Designing an antibody Fv against a DUF4783 domain-containing protein

The target is a DUF4783 domain-containing protein from Bacteroidales: MKVFTKIFTVLSLFVSGVSGYAASDSYDVFVPIAKYLGQGDAEKLSAWFDDNLEITIMSTTNDSSKNQAKQILKAFFSKHTPRSFEISHTASRSNSKYALGFLNAGGEVFEVTIFVSDCGGTYKIQQLKIDRIR

The starting Fv, numbered sequentially along each chain, is: VH: EVQLVESGGGLVQPGGSLRLSCAASGFTISDYEMHWVRQAPGKGLEWVASISSDGSETSYADSVKGRFTISADTSKNTAYLQMNSLRAEDTAVYYCARDTFIKGKRTPDSAFDYWGQGTLVTVSS VL: DIQMTQSPSSLSASVGDRVTITCRASQSIFYMLAWYQQKPGKAPKLLIYSASNLQSGVPSRFSGSRSGTDFTLTISSLQPEDFATYYCQQGLDYPFTFGQGTKVEIK

All structures here, and all verdicts on whether binding rises, falls or holds, are computed rather than measured.

Q: If the heavy-chain Ser52→Gly variant were made, would it lose grip on the target?

A: No, its predicted grip tightens. In CDR-H2, serine rests against target Ser94, which glycine only grazes. However, heavy-chain Ser53 gains a backbone hydrogen bond to that residue, and heavy-chain Phe101 meets target Arg93. Removing the side chain may let its neighbors settle closer. This variant becomes the parent sequence.

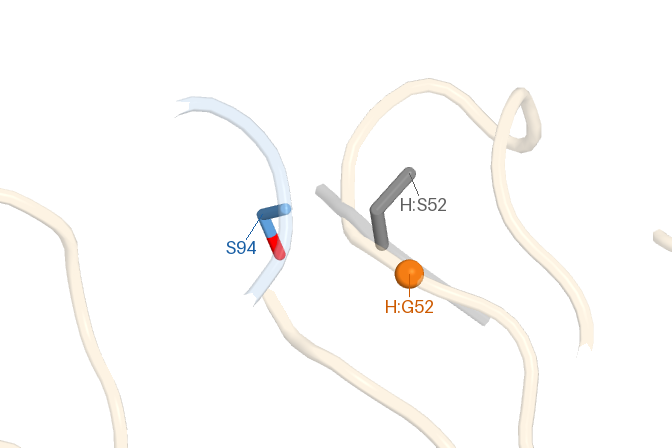
Heavy-chain Ser52→Gly is shown beside target Ser94, with the old side chain in gray, the new residue in orange and the target in blue. The close-ups each come from a single predicted structure, whose polar contacts are dashed; some don't hold up in repeat predictions, and the text doesn't count them.

Q: Does light-chain Phe30→Leu give better affinity than the parent sequence has?

A: No, predicted affinity is far poorer. This CDR-L1 ring lies across target Leu100, Gly101, Phe102 and Glu111, and with leucine the antibody cannot be placed reliably. These target strands probably need a broad, flat partner.

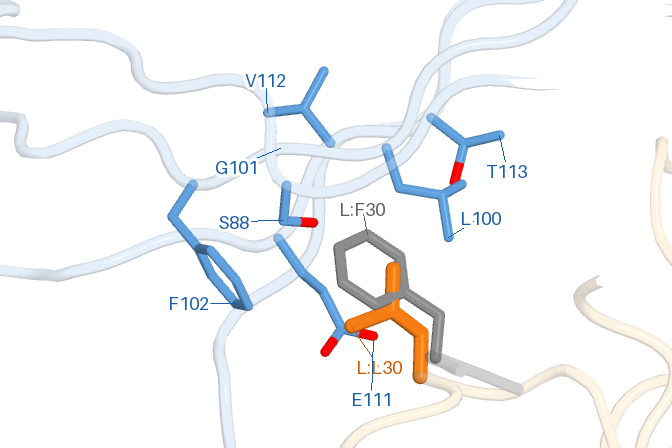
Light-chain Phe30→Leu is shown with target residues including Leu100, Phe102 and Glu111.

Q: True or false: the heavy-chain Gly52→Tyr variant would outperform the parent sequence in binding.

A: False, it is predicted to underperform. Tyrosine reaches target Lys2, Arg93 and Ser94, but heavy-chain Ser53 and Glu57 both lose their hydrogen bonds to target Ser94. Bulk here seems to cost more than its added contacts return, so glycine stays.

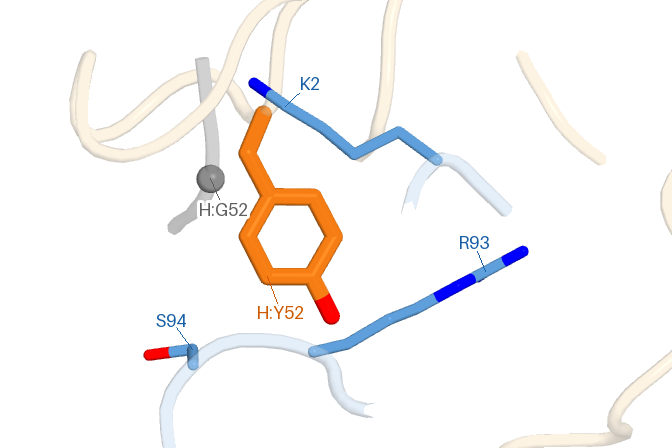
Heavy-chain Gly52→Tyr is shown with target Lys2, Arg93 and Ser94.

Q: What is the call on heavy-chain Thr107→Phe: keep, cut or indifferent?

A: Keep; modelled binding improves. The CDR-H3 threonine only brushes target Gln127, and phenylalanine finds no consistent partner in this variant's model, so the contacts do not explain the gain. The replacement joins the parent sequence.

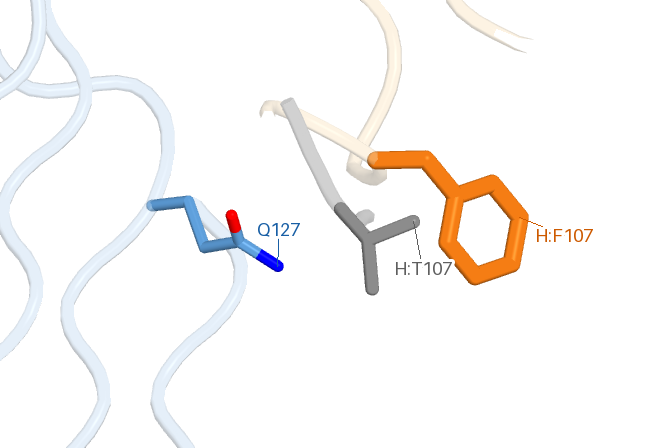
Heavy-chain Thr107→Phe is shown with target Gln127.

Q: True or false: relative to the parent sequence, light-chain Ile29→Tyr would favor binding.

A: False; it is predicted to disfavor binding. Either CDR-L1 residue makes only glancing contact with target Leu100. Heavy-chain Phe107 gains contact with target Ile114, and heavy-chain Ser110 gains a hydrogen bond to target Arg93, which leaves the decline unexplained. Isoleucine stays.

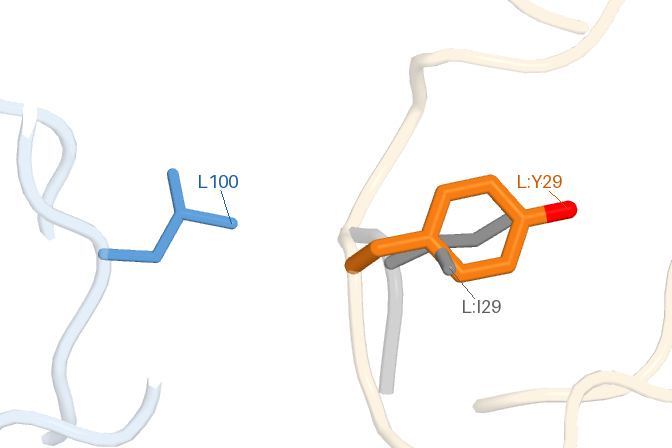
Light-chain Ile29→Tyr is shown with target Leu100.

Q: Would the light-chain Tyr31→Asp variant lose grip on the target?

A: No, its computed grip tightens. Tyrosine in CDR-L1 leans on target Lys129, whereas aspartate forms a salt bridge with target Arg134. Heavy-chain Ser110 gains a hydrogen bond to target Arg93, and light-chain Ser28 meets target Phe102. In exchange, light-chain Met32 leaves target Leu100, and light-chain Arg66 sits near the like charge of target Arg134. An acid plausibly suits this basic neighborhood, and Asp31 enters the parent sequence.

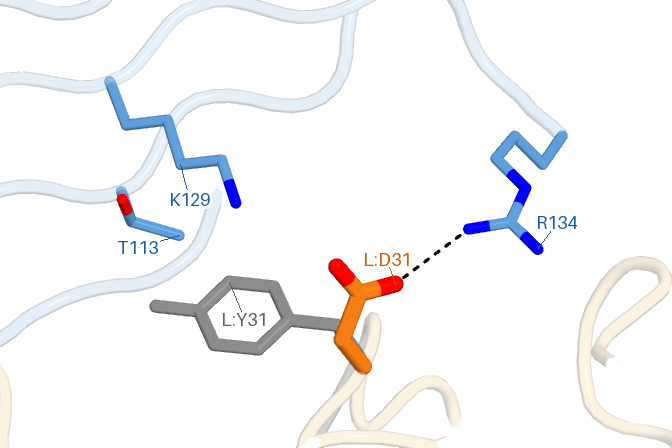
Light-chain Tyr31→Asp is shown with target Thr113, Lys129 and Arg134.

Q: Does light-chain Phe30→Leu improve affinity when made in this updated parent sequence?

A: No, predicted affinity is again far poorer. Phenylalanine now covers target Leu100, Phe102, Glu111, Val112 and Thr113, of which leucine retains only Leu100 and Glu111. Heavy-chain Phe107 also loses a backbone hydrogen bond to target Gln127. Being hydrophobic is apparently not enough without the ring's breadth.

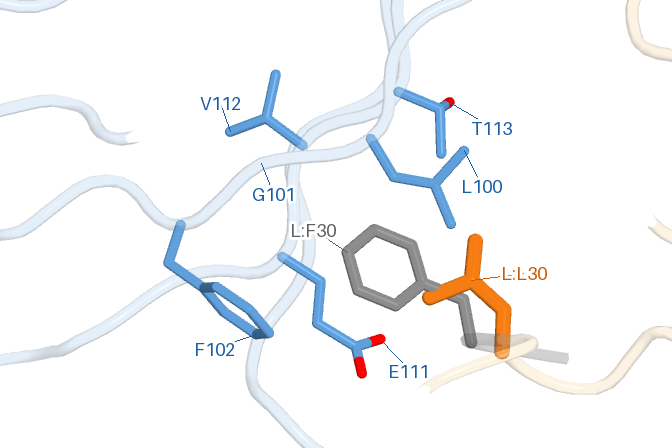
Light-chain Phe30→Leu is shown with target residues including Leu100, Phe102, Val112 and Thr113.

Q: True or false: the light-chain Phe30→Tyr variant would outperform the parent sequence.

A: False, it is expected to underperform. Tyrosine touches target Lys129 and hydrogen bonds to target Asp131, but gives up target Phe102 and Val112. Light-chain Asp31 also loses its salt bridge. Accommodating the hydroxyl may draw the ring out of its seat, so phenylalanine stays.

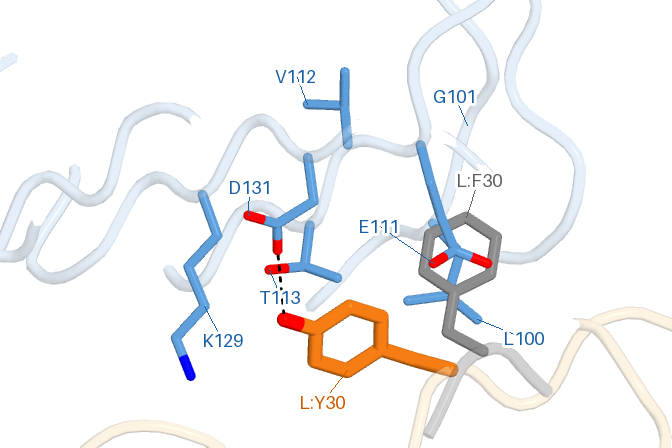
Light-chain Phe30→Tyr is shown with target residues including Leu100, Lys129 and Asp131.

Q: Keep, cut or indifferent: where does heavy-chain Ser110→Asn belong?

A: Cut; predicted binding worsens sharply. This CDR-H3 position switches its hydrogen bond from target Arg93 to target Tyr98. New contacts appear, including a salt bridge from heavy-chain Lys105 to target Asp50, but light-chain Gln27, Ser28 and Asp31 lose target His89, Phe102 and Arg134, respectively. The larger side chain may shift the whole interface.

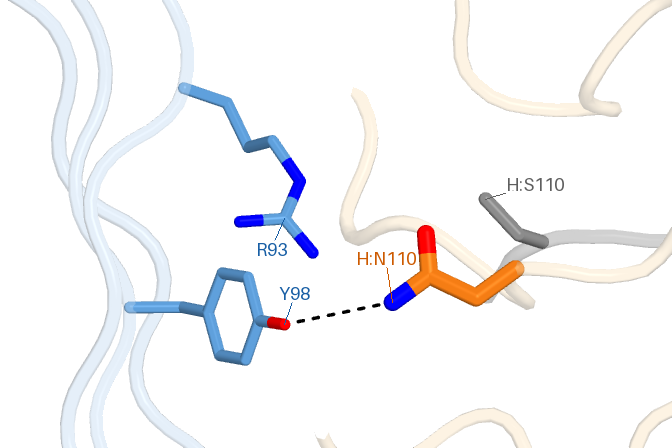
Heavy-chain Ser110→Asn is shown with target Arg93 and Tyr98.

Q: True or false: heavy-chain Lys105→Tyr would favor binding relative to the parent sequence.

A: False; predicted binding is essentially unaffected. The CDR-H3 lysine skims target Gln127, and tyrosine makes a backbone hydrogen bond to it. An extra hydrogen bond need not bring a net gain, perhaps because it replaces one to water. Lysine stays.

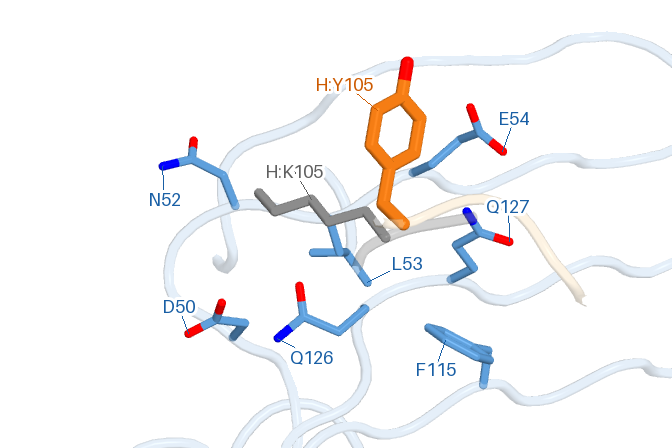
Heavy-chain Lys105→Tyr is shown with target residues including Asp50, Phe115 and Gln127.

Q: If the light-chain Tyr94→Phe variant were made, would its grip loosen?

A: No, its modelled grip stays about the same. The CDR-L3 ring still rests against target Arg93, although its hydrogen bond to that residue is gone. The hydroxyl therefore looks dispensable, but with nothing gained, the parent sequence keeps tyrosine.

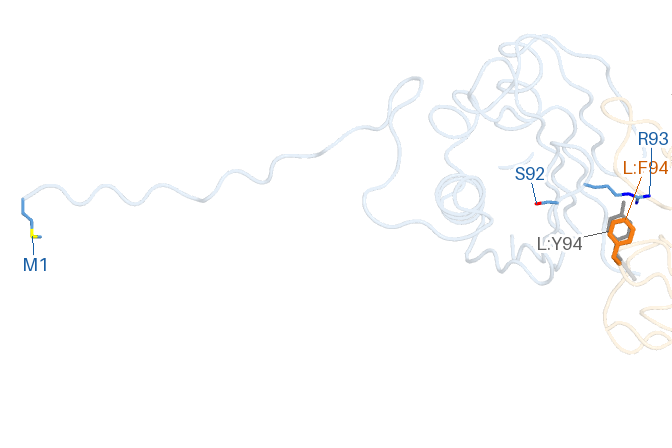
Light-chain Tyr94→Phe is shown with target Met1, Ser92 and Arg93.

Q: Does light-chain Asp31→Glu give better affinity than the parent sequence has?

A: No, predicted affinity is about equal. The longer acid forms its salt bridge with target Lys129 instead of Arg134. It approaches the like charge of target Glu111, while light-chain Arg66 no longer crowds target Arg134. Either acid seems able to find a basic partner, and aspartate stays.

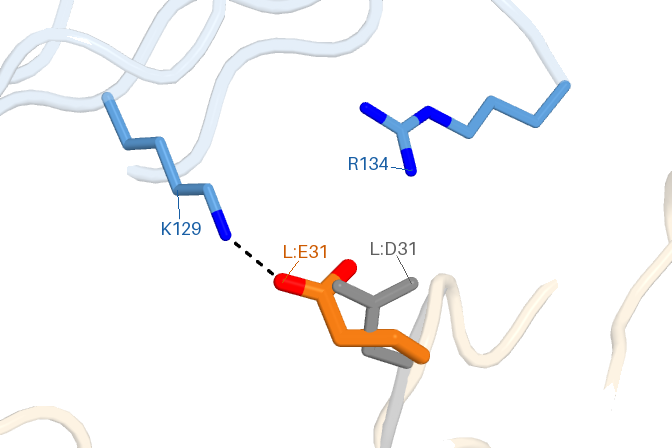
Light-chain Asp31→Glu is shown with target Lys129 and Arg134.

Q: True or false: the heavy-chain Gly104→Ile variant would outperform the parent sequence.

A: False, the two are predicted to roughly tie. Neither residue at this CDR-H3 position holds a lasting contact with the target, so the added hydrophobic surface presumably has nothing to cover. Glycine stays.

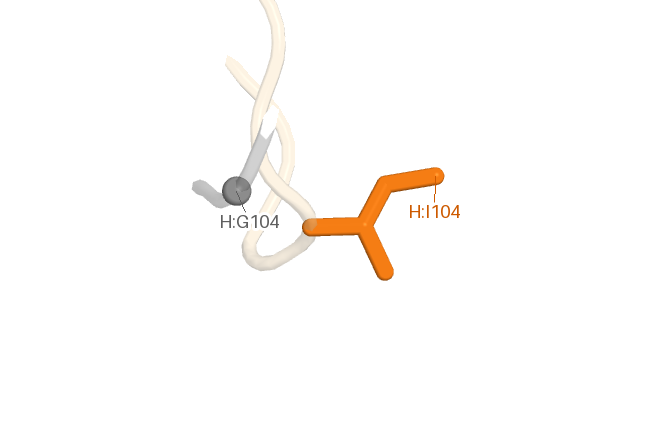
Heavy-chain Gly104→Ile is shown with no target residue near enough to draw.

Q: What is the call on light-chain Leu92→Asp: keep, cut or indifferent?

A: Cut; computed binding is far worse. In CDR-L3, leucine nestles among target His89, Tyr98 and Leu100 and makes a backbone hydrogen bond to that tyrosine. With aspartate, no trustworthy bound arrangement emerges. Burying a charge against this largely nonpolar patch is probably costly.

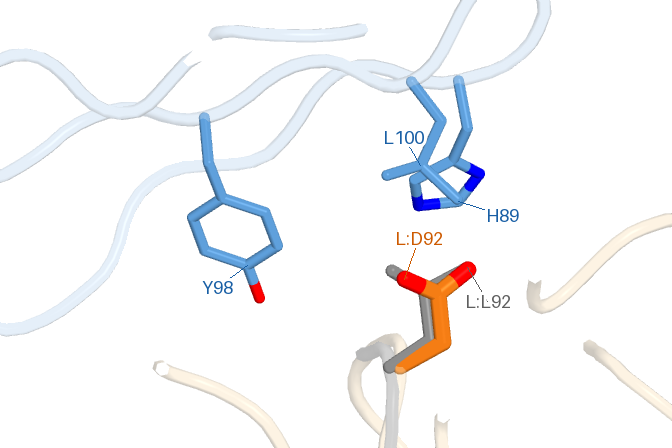
Light-chain Leu92→Asp is laid onto the parent sequence's pose, with target His89, Tyr98 and Leu100.

Q: True or false: relative to the parent sequence, heavy-chain Lys103→Tyr would favor binding.

A: False; binding is expected to stay much the same. Lysine in CDR-H3 grazes target Ser94, and tyrosine grazes target Asn95. One marginal contact appears as good as the other, and lysine stays.

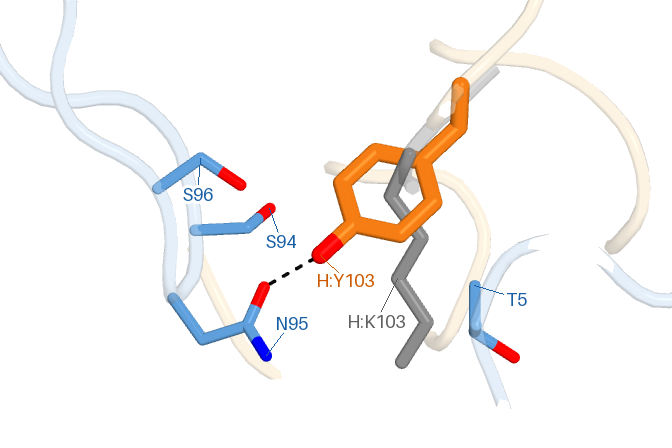
Heavy-chain Lys103→Tyr is shown with target Thr5, Ser94, Asn95 and Ser96.

Q: Would the heavy-chain Asp99→Gln variant lose grip on the target?

A: Yes, its predicted grip loosens greatly. The CDR-H3 aspartate forms a salt bridge with target Arg93, which neutral glutamine scarcely contacts. Heavy-chain Phe101 also loses that arginine, and light-chain Ser28 loses target Phe102. The charge pair likely holds the arginine in place for its other partners, so aspartate stays.

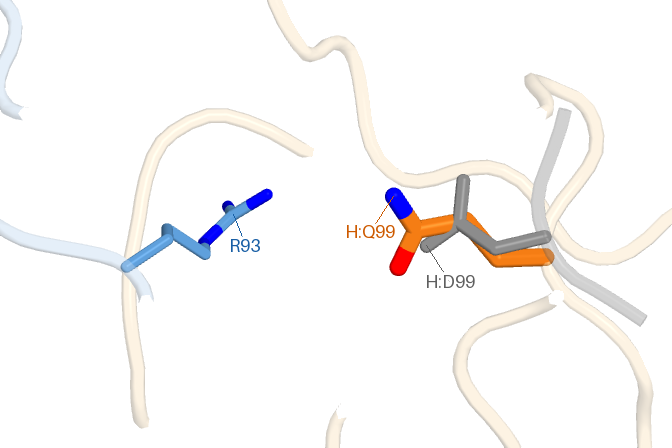
Heavy-chain Asp99→Gln is shown with target Arg93.

Q: Does heavy-chain Glu57→Arg improve on the affinity of the parent sequence?

A: No, computed affinity is about equal. The CDR-H2 glutamate lies against target Ser94 and hydrogen bonds to its backbone, while arginine rests on target Ser92. Both partners are neutral, which may be why reversing the charge matters so little. Glutamate stays.

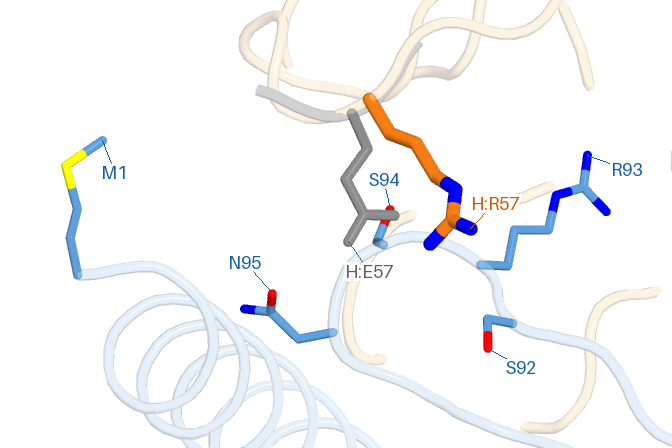
Heavy-chain Glu57→Arg is shown with target residues including Ser92, Arg93 and Ser94.

The best design carries heavy-chain Ser52→Gly, heavy-chain Thr107→Phe and light-chain Tyr31→Asp. Its interface is modelled with confidence, and it is predicted to bind far better than the starting Fv.

Its sequence is: VH: EVQLVESGGGLVQPGGSLRLSCAASGFTISDYEMHWVRQAPGKGLEWVASIGSDGSETSYADSVKGRFTISADTSKNTAYLQMNSLRAEDTAVYYCARDTFIKGKRFPDSAFDYWGQGTLVTVSS VL: DIQMTQSPSSLSASVGDRVTITCRASQSIFDMLAWYQQKPGKAPKLLIYSASNLQSGVPSRFSGSRSGTDFTLTISSLQPEDFATYYCQQGLDYPFTFGQGTKVEIK

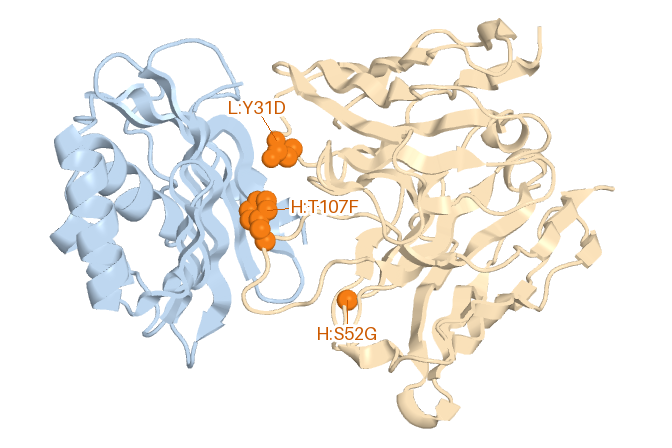
The final complex is shown with the target in pale blue, the binder in pale orange and the replaced side chains as orange spheres.

The predictions favor a binder that surrounds target Arg93. Heavy-chain Glu33 and Asp99 supply salt bridges, heavy-chain Ser110 supplies a hydrogen bond, and heavy-chain Phe101 and light-chain Tyr94 and Phe96 add aromatic walls. Of those tested, the acid at heavy-chain 99 and the small hydroxyl side chain at heavy-chain 110 matter most.

They also favor nonpolar cover for the strands around target Tyr98 and Leu100, from phenylalanine at light-chain 30 and leucine at light-chain 92. In the final model, heavy-chain Phe107 joins in, lying against target Tyr98, Leu100, Thr113 and Phe115, which may account for its benefit. Glycine is preferred at heavy-chain 52, beside target Ser94, and an acid at light-chain 31, near target Lys129 and Arg134.

The predictions argue against tyrosine at heavy-chain 52 or light-chain 29, shrinking or hydroxylating light-chain Phe30, putting an acid at light-chain 92, and using an amide at heavy-chain 99 or 110. The replacements tried at heavy-chain 57, 103, 104 and 105 and light-chain 94 leave predicted binding about level, so those positions appear to offer some freedom.